The starting design was a 90-residue minibinder against a DUF721 domain-containing protein from Myxococcus.

Target sequence: MWASVVGAHIARHATPRALEGGTLLVSVTSPEWARTLEPEAASLCVRLNERLGADTVKALAFRWEGR

Starting binder: GSYKYKKGYFYYVIVLAPKDGKAYLYPAKSKEEFERKKEEAKKEFKEKGIEFEIINVKDDNGEYTDEEMERAFNFFVKMLEEEGYEIIEV

Here is the predicted structure of the unmutated complex.
């Protein structure tokens, strides 16, 4: 499901780790991935909701826990 | 069906134990129960020396219907099953 929305390449570097108040928190493997994916957050929400139904995911936030 | 989603439960702590290949579900009906269950689970896994991660699936603000909460819950359960995890309801 997640990989089918973002693609296998992205799925290796970005993994959902929480859903809180409609915000999907996605952990990434590097700060560069956070910067790359943040502009795509709105379109990813739309694509996720097409699969999940309704407006289940209201926002994506990307989190890198390195350093 | 029997998706392990519990109607009226808007808080889930999922304790992910990757070395064991298991994901443990802790449903809660209130924020207080959720926080208590989360801390108890963390203590238990830490005392047993089991590596774990915490995944929160919750709606603090009452933004979700039961249907929306079920969809959010099922998204995480299905994703974890596709990753090879055994889902265990606690």
């Amino acid at each position: 499901m997640w990989a089918s929305v973002v693609g296998a390449h992205i799925a290796r570097h970005a993994t959902p780790r929480a859903l809180e108040g409609g915000t999907l928190l996605v952990s990434v493997t590097s700060p560069e991935w956070a910067r790359t994916l943040e502009p795509e957050a709105a379109s990813l929400c739309v694509r996720l909701n097409e699969r999940l139904g309704a407006d289940t995911v209201k926002a994506l936030a990307f989190r890198w826990e390195g350093r | 069906g029997s998706y392990k989603y519990k109607k009226g439960y808007f808080y889930y702590v999922i304790v992910l134990a990757p070395k064991d290949g298991k994901a443990y579900l802790y449903p809660a009906k209130s924020k207080e129960e959720f926080e208590r269950k989360k801390e108890e689970a963390k203590k238990e896994f830490k005392e047993k020396g089991i590596e774990f991660e915490i995944i929160n699936v919750k709606d603090d603000n009452g933004e979700y219907t039961d249907e929306e909460m079920e969809r959010a819950f099922n998204f995480f359960v299905k994703m974890l099953e596709e990753e090879g995890y055994e889902i265990i309801e606690v």

The binder's third strand paired with the target's backbone at Leu19 and Gly21 through binder residues Asn56 and Lys58, while its Glu53 formed a salt bridge with target Arg17. From the binder's second helix, Phe75 and Phe76 covered a hydrophobic patch including target Pro16, Leu19, Leu24 and Leu52. In a binder loop, Tyr64 lay against target Gly22 and Thr56. All structures and outcomes here were computed rather than measured, with each verdict on binding drawn from a predicted interface score.

## Design 1: I54W, R71N and F76V

Together, I54W, R71N and F76V ranked far worse than the starting sequence, and no reliable complex emerged. Binder Phe76 had covered target Pro16, Ala18, Leu19 and Leu24, a surface that valine is probably too small to span. The other swaps, in the third strand and second helix, may also have contributed.

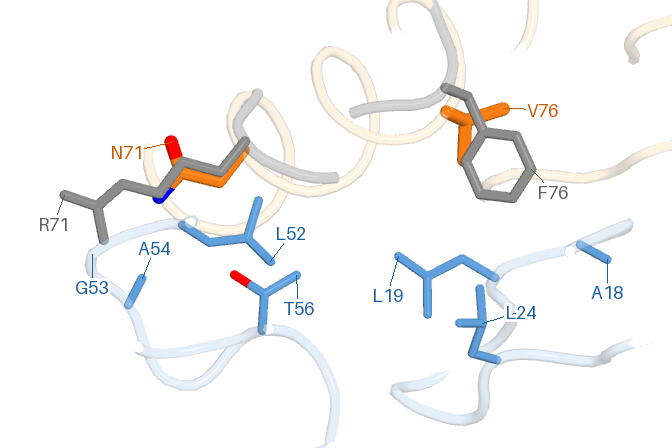
F76V and R71N are shown with old side chains gray, new ones orange and target residues, including Leu19, Leu24 and Leu52, blue. Dashes in these pictures mark polar contacts in a single prediction; the text goes by what most predictions agree on, which may be fewer bonds.

## Design 2: D59E

D59E was predicted to be strongly deleterious. In the binder loop, Asp59 had only grazed target Gly21, yet one extra methylene left the binder without a dependable placement. That faint contact does not explain the loss, though aspartate may have supported the loop's shape.

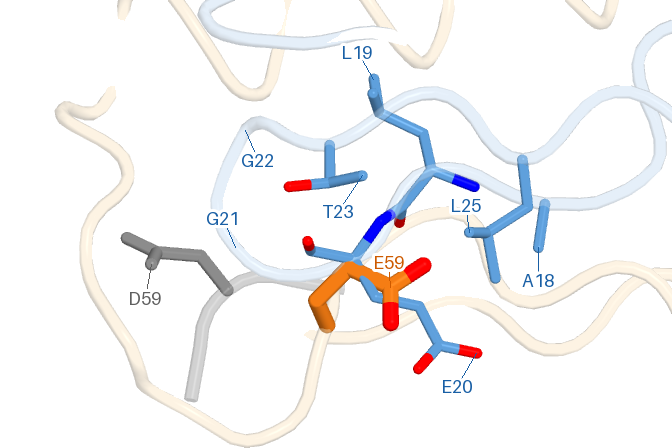
D59E is overlaid on the parent's pose near target Glu20, Gly21 and Gly22.

## Design 3: E82D

The E82D swap was predicted to be neutral. Glu82, on the binder's second helix, had hydrogen-bonded to the backbone of target Met1, which the shorter aspartate scarcely reached. That bond therefore seemed dispensable.

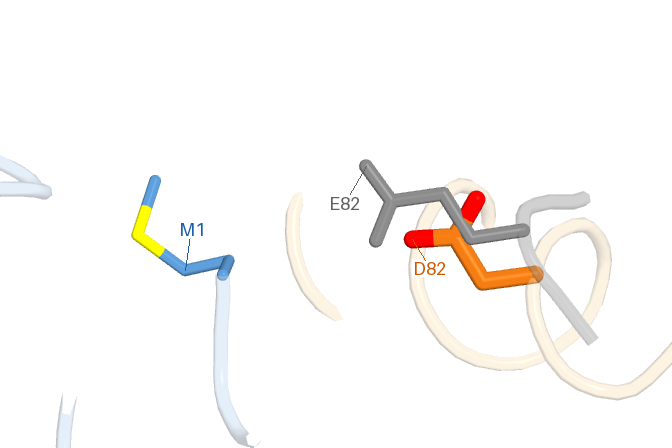
E82D is shown beside target Met1.

## Design 4: R71N

On its own, R71N ranked better and gave the new parent sequence. Arginine at this helix position had rested against target Gly53. Asparagine hydrogen-bonded to the target backbone at Leu52 and Gly53 and to Thr56, while also packing against Leu52 and Thr56. Its compact amide appeared to suit these exposed polar groups in this background.

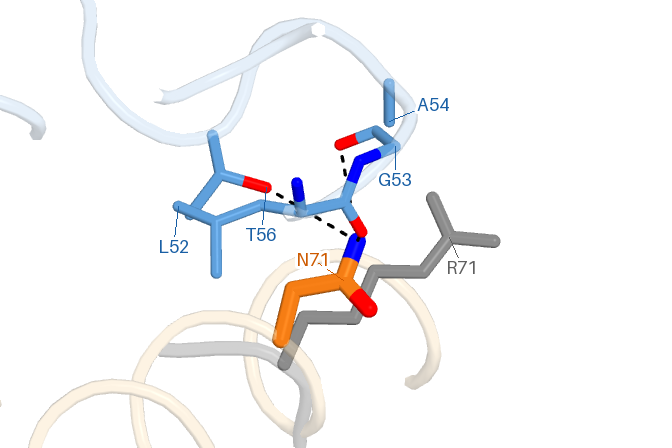
R71N is shown among target Leu52, Gly53, Ala54 and Thr56.

## Design 5: I54E

Predicted affinity was lower with I54E. Ile54, in the binder's third strand, had only brushed target Arg17, and glutamate made no lasting contact despite its complementary charge. The cost may have lain within the binder, since isoleucine favors a strand more than glutamate does.

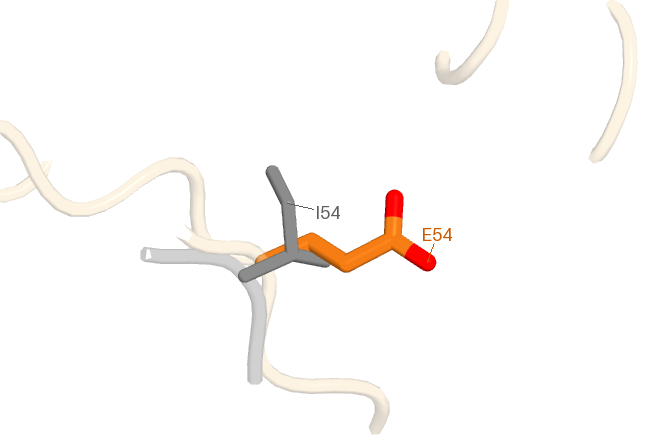
I54E is shown with no target residue near enough to draw.

## Design 6: N56Q, E68L and N71R

The combination of N56Q, E68L and N71R came out behind the parent sequence in the prediction. Binder Gln56 kept the hydrogen bonds to target Leu19 and Glu20 but lost the packing against Glu20, and helix position 68 shifted from target Ala54 to Thr56. Binder Arg71 held only target Leu52 from asparagine's network.

Elsewhere, binder Glu63 gained a salt bridge to target Lys58, while binder Tyr64 left target Gly22. No single swap could be blamed.

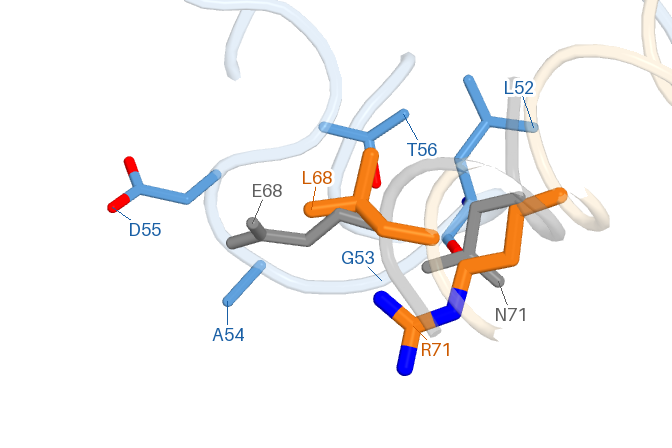
N71R and E68L are shown along the target stretch from Leu52 to Thr56.

## Design 7: E82F

E82F was inferior by the score. The helix lost its hydrogen bond to target Met1, and phenylalanine found no stable partner. Because aspartate had given up the same bond without penalty, the likelier problem was a bulky hydrophobic ring at a site suited to a polar or acidic group.

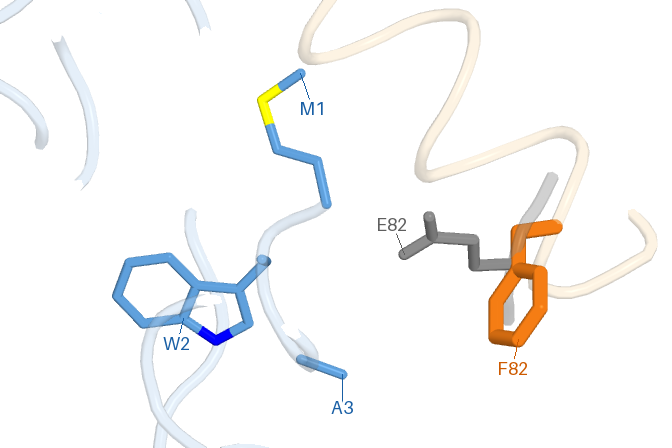
E82F is shown near target Met1, Trp2 and Ala3.

## Design 8: N56Q and N71R

Pairing N56Q with N71R ranked worse than the parent sequence. Binder Gln56 again preserved its hydrogen bonds without packing against target Glu20. Binder Arg71 lost asparagine's hydrogen bonds and merely skimmed target Ala54 and Thr56. Either change could have carried the cost.

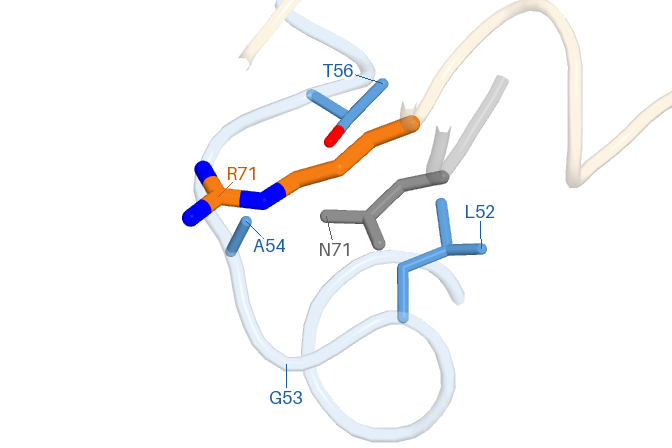
N71R is shown with target Leu52, Gly53, Ala54 and Thr56.

## Design 9: E53K

The charge reversal E53K was predicted to be deleterious. The binder strand lost its salt bridge to target Arg17, and lysine formed no persistent contact in its place. An acid was plausibly the better partner for that positive side chain.

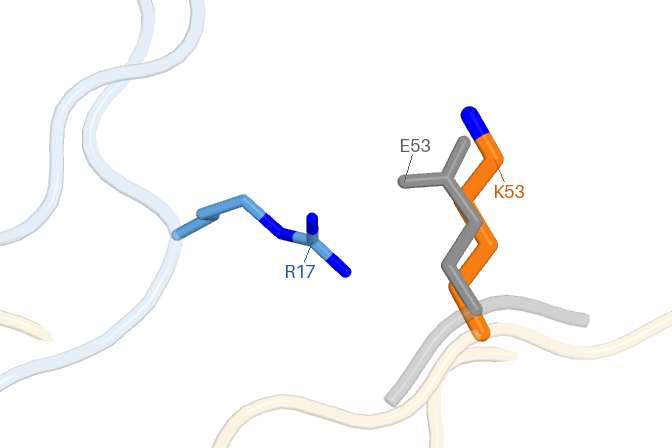
E53K is shown beside target Arg17.

## Design 10: E68L, N71R and M79V

With E68L, N71R and M79V, predicted affinity was higher, and all three helix swaps entered the parent sequence. Binder Leu68 traded glutamate's packing against target Ala54 for glancing contacts from Ala54 to Thr56. Binder Arg71 kept the hydrogen bond to the backbone of target Leu52 and lay against Gly53 and Thr56, while binder Val79 met target Pro16 as methionine had. Binder Tyr64 and Phe75 lost packing against target Thr56 and Trp2, respectively.

These contacts offer no clear reason for the gain. Design 6 shared two of the swaps but also carried N56Q, so the comparison does not isolate M79V.

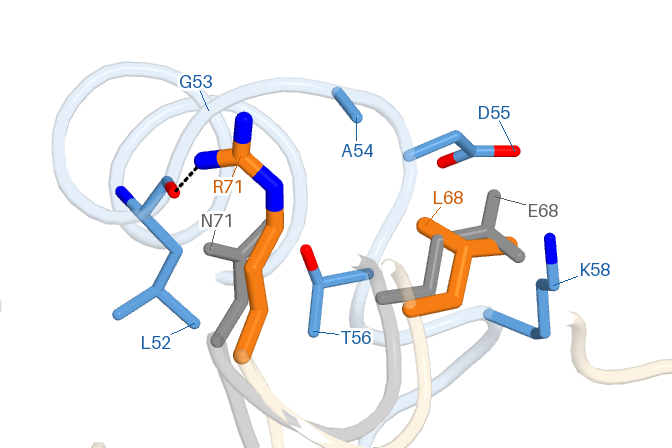
N71R and E68L are shown near target Leu52 through Thr56 and Lys58.

## Design 11: F75R

F75R came out far behind in the prediction. From the binder helix, Phe75 had nestled among target Met1, Pro16, Leu24, Leu48 and Leu52, and with arginine the complex could not be placed with confidence. Replacing an aromatic ring with a charge in so hydrophobic a pocket was the probable cause.

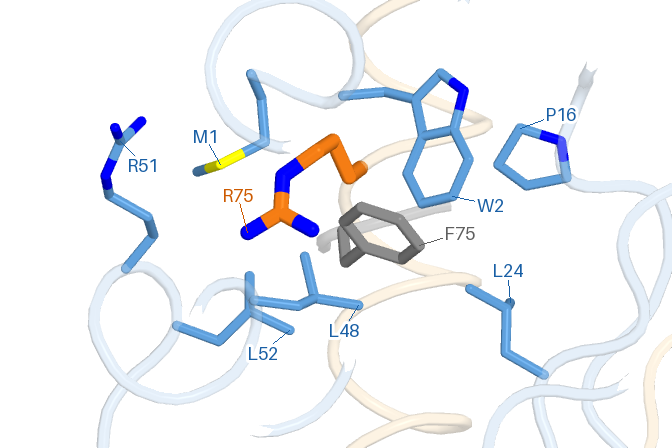
F75R is overlaid on the parent's pose among target residues including Pro16, Leu24, Leu48 and Leu52.

## Design 12: R71E

The R71E design ranked worse than the parent sequence. Glutamate made only marginal contacts and lost the hydrogen bond to the backbone of target Leu52. Unlike arginine and asparagine, its side chain cannot normally donate to a carbonyl, which may explain the result. Binder Val57 also lost its contact with target Leu19, and binder Tyr64 moved its packing from target Gly22 to Thr56.

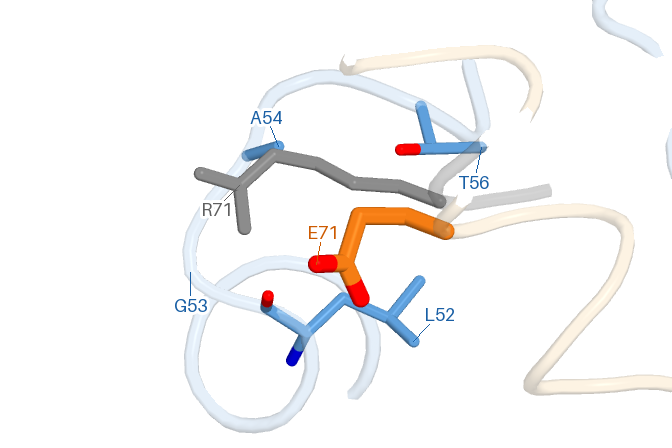
R71E is shown near target Leu52, Gly53, Ala54 and Thr56.

## Design 13: V57L and E63K

V57L with E63K was predicted to be beneficial, and both were carried into the parent sequence. In the binder strand, Leu57 packed against target Leu19 as valine had, while loop position 63 had no consistent target contact before or after.

Nearby, binder Asn61 gained packing against target Gly21, and binder Tyr64 against target Leu19 and Lys58. Binder Asp60 no longer sat near the like charge of target Glu20. A better seated loop may explain the gain, though neither swap was tested alone.

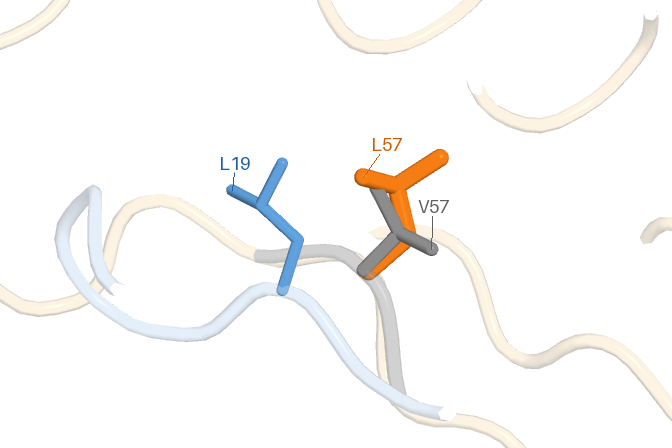
V57L is shown beside target Leu19.

## Design 14: K78Q

K78Q ranked about level with the parent sequence and was not kept. Lysine and glutamine both made only slight contact with target Met1, suggesting a peripheral helix position. Binder Glu82 stopped packing against Met1 at no evident cost.

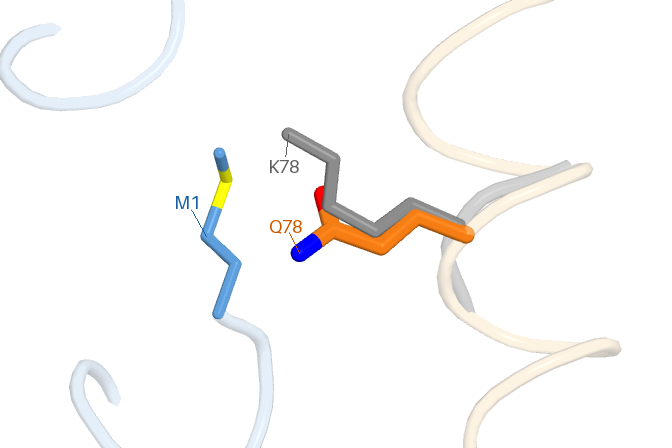
K78Q is shown near target Met1.

## Design 15: Y64I and V79R

The design carrying Y64I and V79R was far inferior by the score and yielded no trustworthy bound arrangement. Binder Tyr64 had touched target Leu19, Gly22, Thr56 and Lys58 and hydrogen-bonded to the Thr56 backbone, and isoleucine lacks both its ring and its hydroxyl. Arginine introduced charge and bulk where binder Val79 had met target Pro16. Either swap could have disrupted the interface.

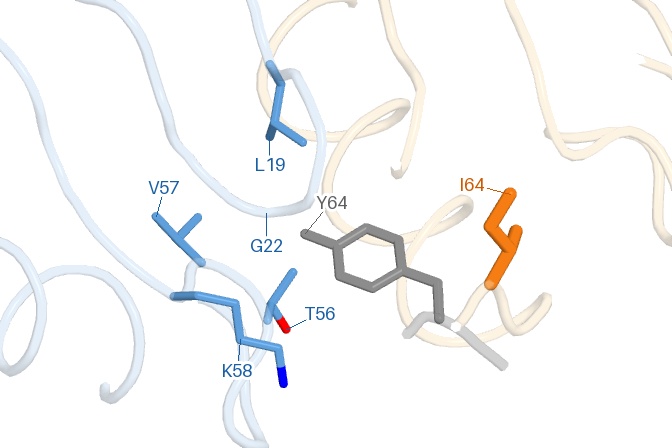
Y64I is overlaid on the parent's pose near target Leu19, Gly22, Thr56 and Lys58.

## Design 16: E53A and L57A

Predicted affinity was much lower with E53A and L57A, and the binder's position became uncertain. The swaps trimmed the strand side chains that had formed the salt bridge to target Arg17 and packed against target Leu19. Both losses may have mattered, but their shares could not be separated.

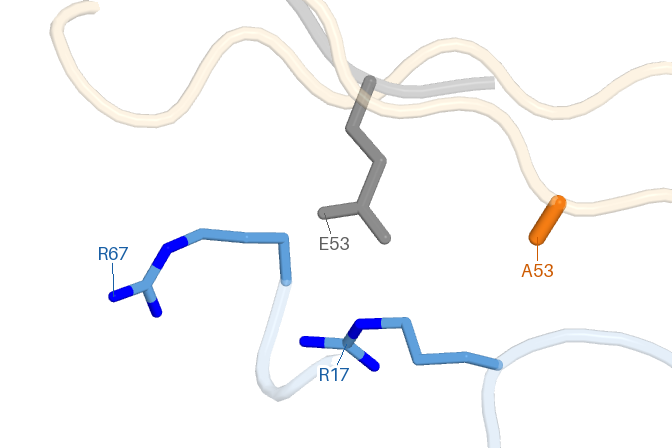
E53A is overlaid on the parent's pose with target Arg17 and Arg67.

## The resulting binder

Design 13 was the best overall. Carrying V57L, E63K, E68L and M79V, it ranked far better than the start and had a confidently predicted interface.

Final binder: GSYKYKKGYFYYVIVLAPKDGKAYLYPAKSKEEFERKKEEAKKEFKEKGIEFEIINLKDDNGKYTDELMERAFNFFVKVLEEEGYEIIEV

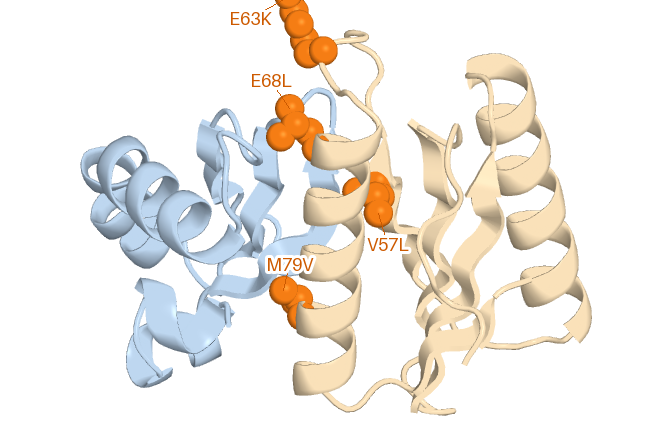
The final complex is shown with the target pale blue, the binder pale orange and side chains that differ from the start as orange spheres.

The predictions favored a binder strand whose backbone, at positions 56 and 58, paired with target Leu19 and Gly21. They also favored an acid at binder position 53 facing target Arg17 and an aliphatic side chain such as leucine at 57 against target Leu19. Aromatic rings at binder positions 75 and 76 covered the hydrophobic patch, flanked by tyrosine at 64 and nonpolar residues at 68 and 79. Of these positions, only 53 and 75 were tested by single swaps. At binder position 71, a hydrogen-bond donor suited the target backbone around Leu52, with asparagine and arginine each appearing in an improved design.

The predictions argued against charge in the hydrophobic patch, lysine at binder position 53, glutamate at 54 or 71, phenylalanine at 82 and, less certainly, smaller side chains at 57, 64 and 76. They also favored keeping binder Asp59, where even a conservative swap was costly despite minimal contact with the target.